User: What surface does this nanobody cover on its target, an HTH domain-containing protein from Natronomonas?
Target sequence: MLRGIDAKTARGDDAAMVNVADRVDLVGEITVYVREDPPSYVSDRQRAVHEVFETLEAAGVLDPVPVVEWPEQVTSSAGEDAEPPLETYREFVDAVGRRALEPFFERRAATGSTDSIVELPAVCIALRADGAVRGLYPCWQEGTHHSIEDCIAALSRGDDIANVDPDR
Starting nanobody: QVQLVESGGGLVQPGGSLRLSCVDSRSNSDGLLENWYRQAPGKERELVAALLLGGRIFYADSVKGRFTISRDNAKNTVYLQMRDLKPEDTAVYYCNLINLDILERSPWGQGTQVTVSS

The two are predicted to dock like this:
Amino acid sequence: MLRGIDAKTARGDDAAMVNVADRVDLVGEITVYVREDPPSYVSDRQRAVHEVFETLEAAGVLDPVPVVEWPEQVTSSAGEDAEPPLETYREFVDAVGRRALEPFFERRAATGSTDSIVELPAVCIALRADGAVRGLYPCWQEGTHHSIEDCIAALSRGDDIANVDPDR
Amino acid sequence: QVQLVESGGGLVQPGGSLRLSCVDSRSNSDGLLENWYRQAPGKERELVAALLLGGRIFYADSVKGRFTISRDNAKNTVYLQMRDLKPEDTAVYYCNLINLDILERSPWGQGTQVTVSS
């Protein structure tokens, strides 16, 4: 096997001369969700996220990652055909449970209605494989905040980002 | 807040060398992506080289083997050593930092002009 020894040797003596940005062995596809029409302080954060993914894509660490805009909020109504952002929210609830999302996908009752209003986070990252969500950021699981920053740092290090139990 | 100053550009003949510098004002960080971009007139800005986390380094295919990115932590300086320069390397070169711990990107600086011409 050539990889471990050659890469380590080149790294140690002349790391700048070796392109060792290995592809992350990701099982699945990443989607980045960003809020449409963000205020400027959110826009700067979203731009930084966009530039990180551009860097990782250019480096061959990731395949191109779609960026999907979603609204500031969605209204959840029983029994209706859902618009795509509401369908996505329901998919995430099915994957990790409402309690894991509530600190970041805040819900409130709609005035004068049985509907709920869900505020969508400014940035969300999802990993999907075989039609199922296998990674989701941000979320709260078992007393731990799985943050956007954690996800991005993991991708940049070449680490796995799957954080959803497939048997959930 | 990060302050970036690019320097080291100039006019050089094909086959020549230049070393670009990017001085940042921060003292230390483990969570930085450090990049060099370039932009030729009428073209989009393109990534040339990157220092990724975990000691991983990227070079664009067009510069691989000719350019070397490195960091001198004592001077808070990122370098782009360019050798065997070609006319297609003519561009304004920009340094960029992304702090992954807080997802904050440095503002683009003025850049440094590199011109490769006979």

Reply: It covers mainly two helical stretches of the target, R45 to A59 and I148 to R157, and reaches a loop around A21. Numbering is sequential along each chain, with no antibody scheme. All structures and outcomes here are computed, and none is measured.

User: Starting from that design as the baseline, what does L33W + Y59L do to the nanobody?

Reply: L33 in CDR1 rests on target V52 and T55, while Y59 in CDR2 has no lasting contact. Predicted affinity is about unchanged, so the baseline stays. Tryptophan also reaches target L56, but the binder shifts and its Y37 loses a hydrogen bond to target T55, perhaps cancelling any gain.

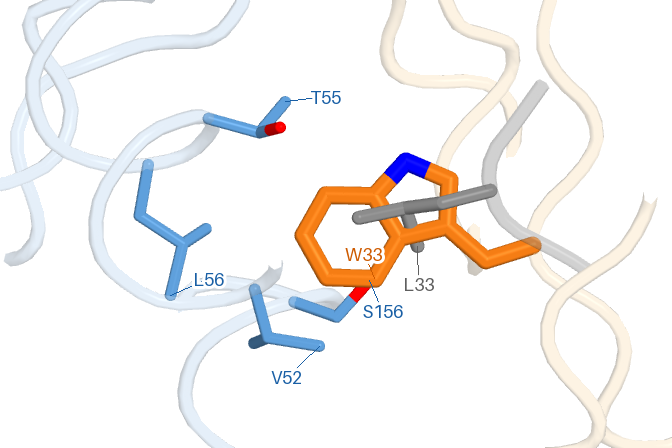
L33W beside target V52, T55 and L56, with the old side chain gray, the new one orange and target residues blue. These views use one predicted model apiece and draw its polar contacts as dashes; only those that persist from model to model count as bonds in the text.

User: And N35T + I98F?

Reply: N35 in CDR1 grazes target T55, and I98 in CDR3 lies against target E51 and V52. The pair is predicted to be harmless but no help, and is not kept. Phenylalanine extends to target A48, suggesting there is room for a ring.

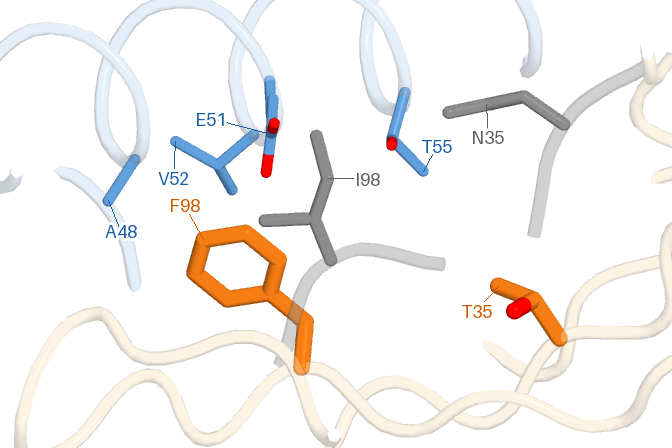
N35T + I98F with target A48, E51, V52 and T55.

User: What about L33M + L52F?

Reply: L33 touches target V52 and T55, while L52 in CDR2 only skims target T55, A59, V61 and S156. The modelled interaction gets stronger, making this the baseline. Methionine keeps leucine's partners, and F52 settles against target T55, L56 and A59. The ring probably fills space that leucine leaves open, though either replacement may contribute.

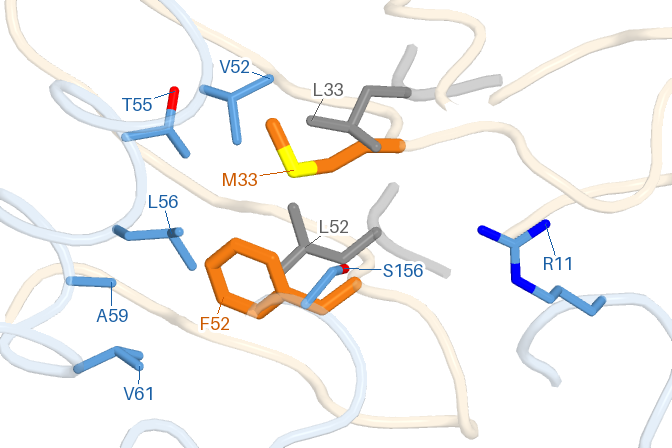
L33M + L52F with target V52, T55, L56 and A59.

User: How does F52N + I57F fare?

Reply: F52 covers that helical patch. Its CDR2 neighbor I57 touches target M17 and forms backbone hydrogen bonds with target V20 and A21. Predicted affinity decreases sharply, and the variant is dropped. No reliable binding arrangement emerges, so lost nonpolar packing at 52 and crowding at 57 are only guesses.

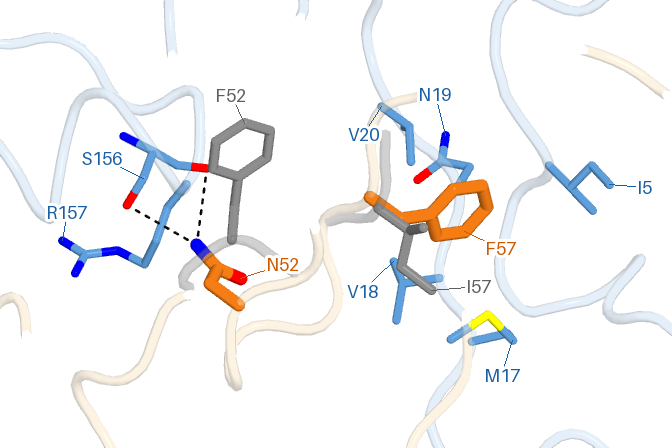
F52N + I57F with target M17, V18, N19 and V20.

User: What happens with N96S + D101S?

Reply: Both are in CDR3, where N96 brushes target E51 and D101 brushes target E149. Predicted affinity increases, and both are carried forward. As the binder shifts, S96 and framework Y37 each hydrogen-bond to target E51. Serine's small hydroxyl seems to suit that carboxylate, and removing the negative charge near target E149 may also help.

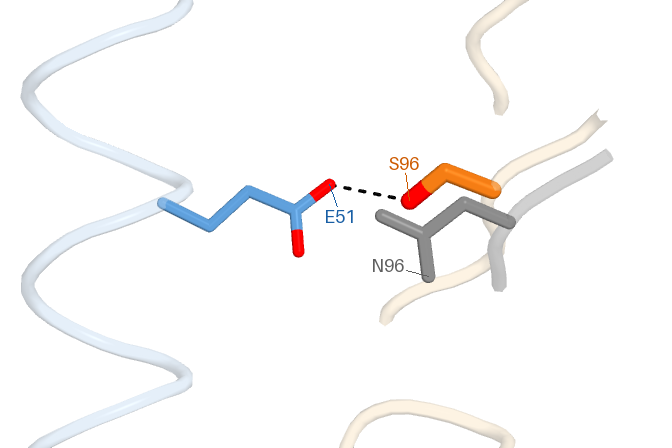
N96S with target E51.

User: And I57V + L100I?

Reply: I57 now lies against target V18, with a backbone bond to target A21, while L100 in CDR3 meets target I152. Predicted affinity hardly moves, so the baseline stands. V57 bonds through its backbone to target N19 and A21, and I100 touches target I152 and A153. Similar branched hydrocarbons apparently do much the same job.

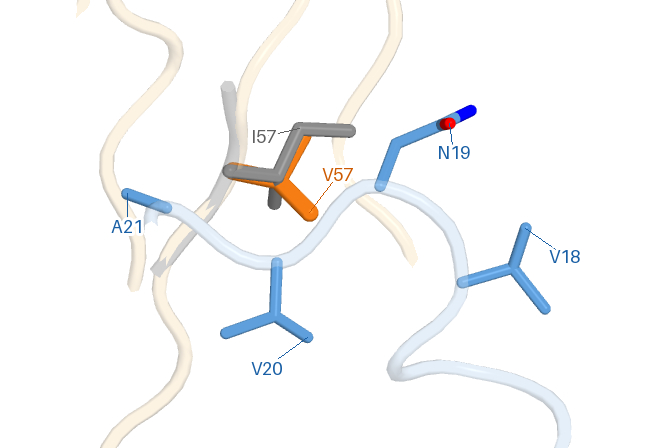
I57V with target V18, N19, V20 and A21, the old binder overlaid on the new pose.

User: What about I98N + L100H?

Reply: I98 contacts target E51 and V52, and L100 contacts target I152. This variant is expected to reduce affinity and is set aside. N98 retains only target V52, H100 moves to target E149, and the binder's Y37 and S96 lose their bonds to target E51. Polar side chains probably cover this nonpolar surface poorly.

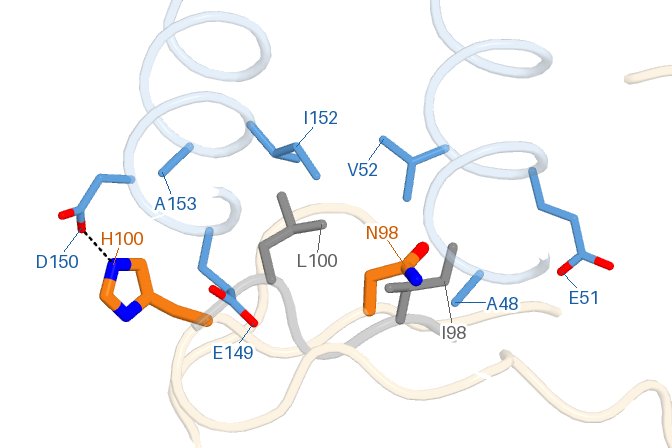
I98N + L100H with target E51, V52, E149 and I152.

User: How about G55A + S96T?

Reply: G55 in CDR2 has no stable partner, and S96 bonds to target E51. Predicted affinity is lower, so neither is kept. A55 grazes target N19, T96 loses the hydrogen bond, and binder L53 slips off target A153. Either added methyl group could be disturbing a close fit.

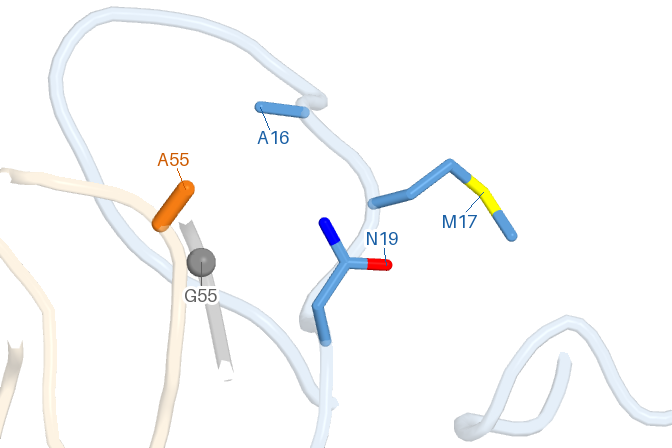
G55A with target A16, M17 and N19.

User: What does L53T + R105N do?

Reply: L53 in CDR2 lies across target A153, S156 and R157, and R105 in CDR3 forms a salt bridge with target E51. The modelled interaction gets weaker, and the baseline holds. The shorter threonine scarcely reaches leucine's partners, while N105 touches target A48 and hydrogen-bonds to target E51. Reduced packing and lost charge pairing are both plausible causes.

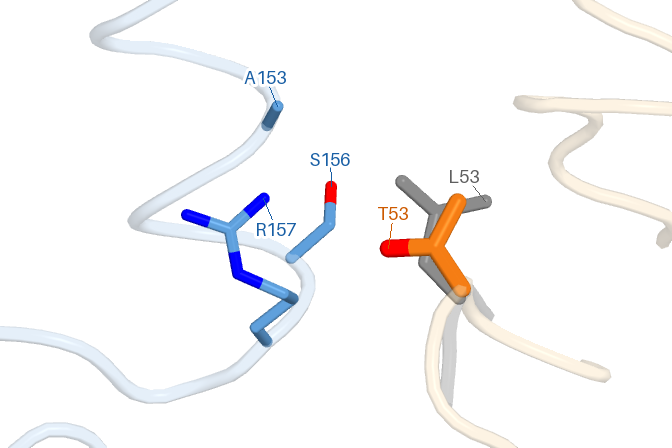
L53T with target A153, S156 and R157.

User: And G31S + I102T?

Reply: G31 in CDR1 makes no consistent contact, and I102 in CDR3 skims target R45 and E149. The pair is predicted to be helpful and joins the baseline. The binder shifts, but S31 finds no partner and T102 only brushes target E149, so the contacts do not explain the gain.

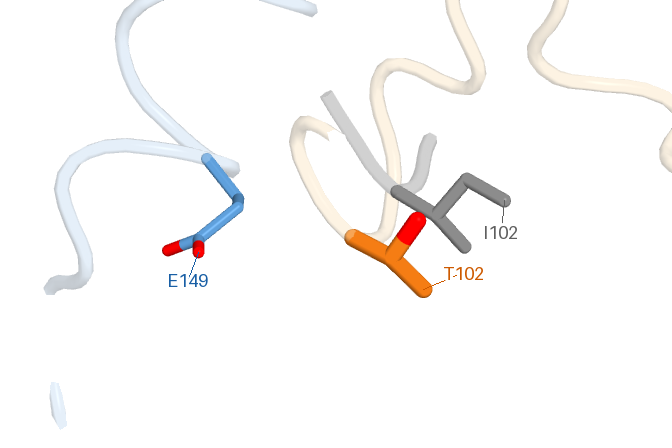
I102T with target E149.

User: What about M33F + R56K?

Reply: M33 sits on target V52 and T55. R56 in CDR2 touches target A21 and R157 and hydrogen-bonds to the target backbone at D22, L155 and S156. Predicted affinity decreases, and the variant is discarded. F33 keeps methionine's partners, but K56 retains only target A21. Charge alone seems insufficient, as lysine lacks arginine's broad array of hydrogen-bond donors.

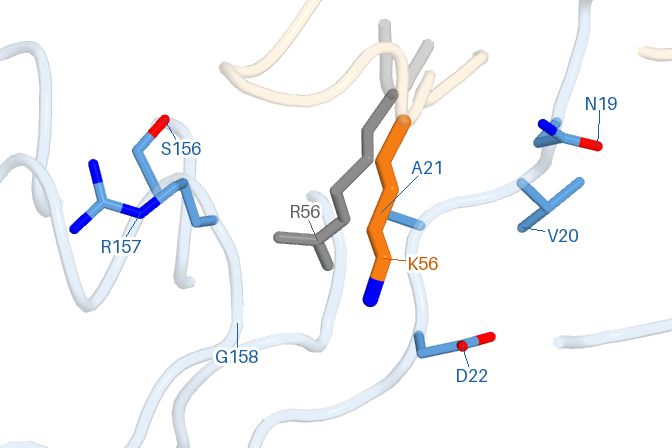
R56K with target A21, D22, S156 and R157.

User: What if M33L + S96N restores those two starting residues?

Reply: M33 contacts target V52 and T55, and S96 bonds to target E51. The reversal is predicted to be very harmful and is not adopted. L33 touches only target T55, N96 has no stable partner, and binder Y37 lets go of target E51. The hydroxyl bonds to that glutamate probably matter, although methionine's share cannot be separated.

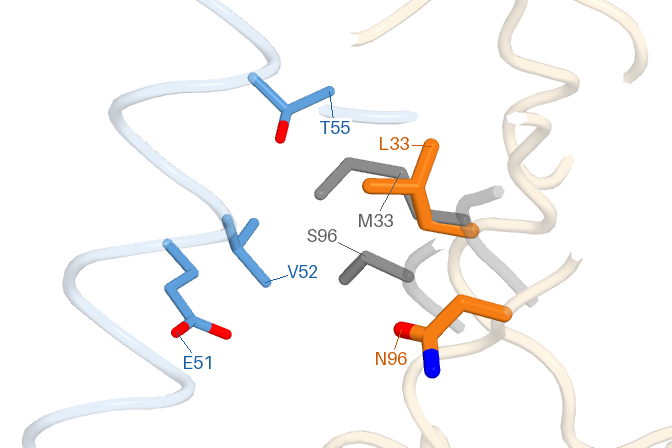
M33L + S96N with target E51, V52 and T55.

User: How does F58Q + Y59I fare?

Reply: In CDR2, F58 covers target A58 and A59, and Y59 now touches target M17. Predicted affinity is lower, leaving the baseline in place. Q58 keeps only target A59, and I59 has no lasting contact. A polar amide is likely a poorer cover for two alanines than a flat ring.

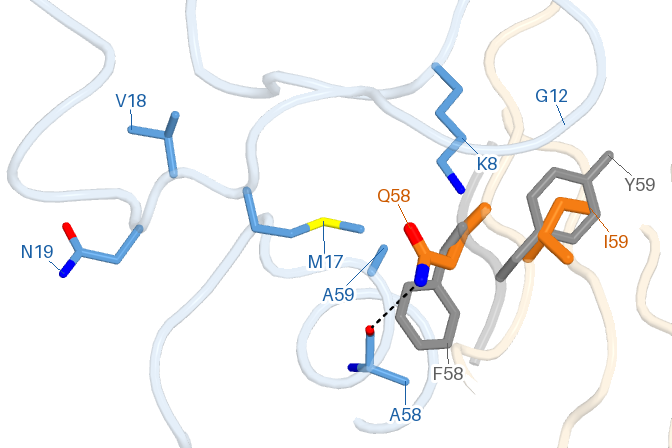
F58Q + Y59I with target M17, A58 and A59.

User: And R56Y + L100S?

Reply: R56 bonds to the target backbone at D22, L155 and S156, while L100 rests on target I152. The modelled interaction gets much weaker, so both are dropped. Y56 lies instead against target V18, V20 and R23, and S100 merely grazes target E149. Losing backbone bonds and nonpolar packing together may explain the size of the fall.

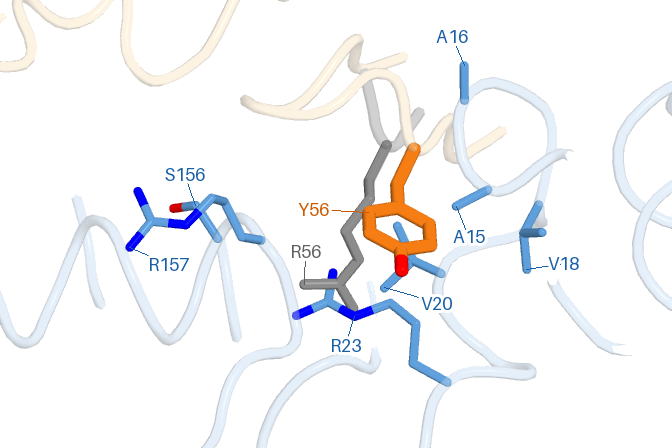
R56Y with target V18, V20, R23, S156 and R157.

User: What about N35T + F52S?

Reply: N35 now hydrogen-bonds to target E51 and T55, and F52 contacts target A21, T55, L56 and A59. This variant is expected to reduce affinity greatly and is not kept. T35 loses those bonds, and S52 trades the ring's packing for a bond to the backbone of target S156. N35T was tolerated earlier, which points toward the missing ring, but N35 had no such bonds to lose then.

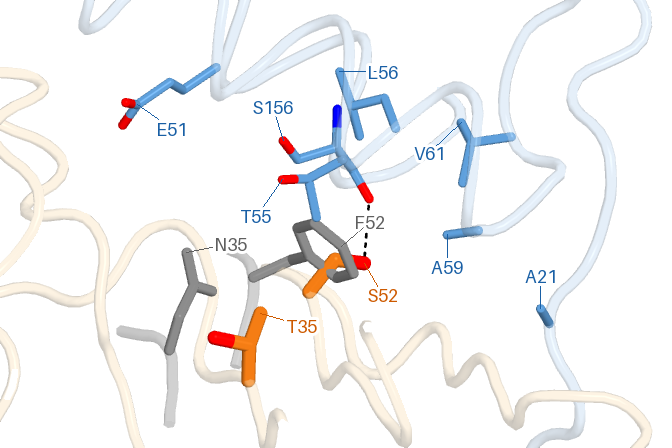
N35T + F52S with target A21, E51, T55, L56 and A59.

User: What does Y59L + N99D do?

Reply: Y59 touches target M17, and N99 in CDR3 has no regular partner. Predicted affinity is higher, and this becomes the baseline. Neither new residue makes a lasting contact, but the binder shifts: its R56 bonds to the backbone of target R157, I57 pairs with target N19, and I98 reaches target A48. The benefit may therefore be indirect.

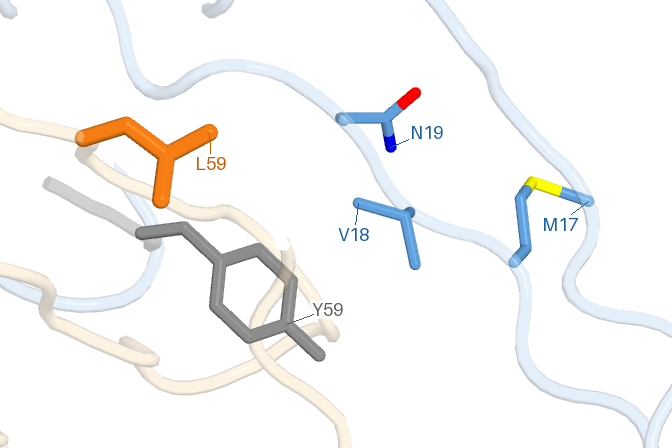
Y59L with target M17, V18 and N19.

User: And N35S + R56E?

Reply: N35 bonds to target T55, and R56 to the backbone of target S156 and R157. Predicted affinity decreases, so the baseline remains. S35 loses contact, and E56 forms a salt bridge with target R23, while binder I57 loses its backbone pairing. Glutamate cannot donate arginine's hydrogen bonds, and the new bridge apparently fails to cover the losses.

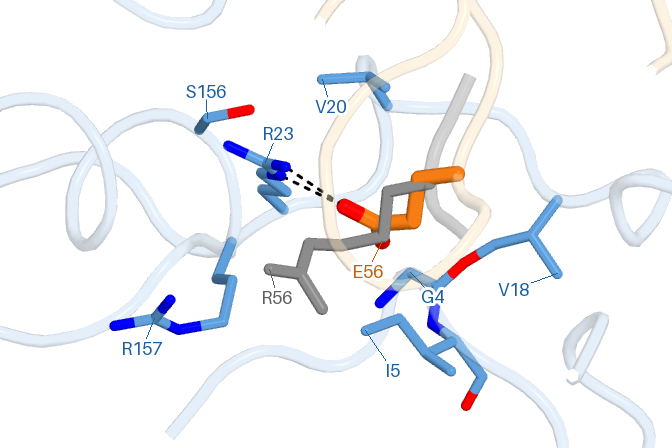
R56E with target V18, V20, R23, S156 and R157.

User: Which design is best overall?

Reply: The one carrying G31S + L33M + L52F + Y59L + N96S + N99D + D101S + I102T. Its predicted affinity is far higher than the starting design's, and its interface is modelled with confidence.
Final nanobody: QVQLVESGGGLVQPGGSLRLSCVDSRSNSDSLMENWYRQAPGKERELVAALFLGGRIFLADSVKGRFTISRDNAKNTVYLQMRDLKPEDTAVYYCSLIDLSTLERSPWGQGTQVTVSS

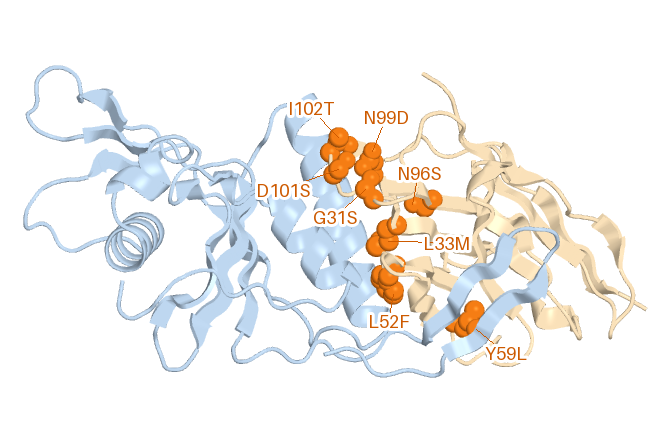
The whole final complex, with the target pale blue, the binder pale orange and side chains that differ from the start as orange spheres.

User: What does this target want from a binder?

Reply: The predictions favor nonpolar cover for its helices, though the paired replacements leave individual credit uncertain. Binder F52 and F58 lay aromatic rings over the target patch from T55 to A59, and M33 meets target V52 and T55. Branched hydrocarbons suit binder positions 53, 98, 100 and 103, facing target A48, V52, I148, I152 and A153.

They also favor well-placed polar groups. Target E51 takes hydroxyls from binder Y37 and S96 and a positive charge from R105, while target T55 bonds to binder N35. Binder R56 donates hydrogen bonds to the target backbone at S156 and R157, and isoleucine or valine at 57 pairs its backbone with target N19 and A21.

The changes to avoid, on these predictions, are small or polar residues at binder positions 52, 53, 58, 98 and 100, side chains larger than serine at 96, and replacing the arginine at 56, even with lysine.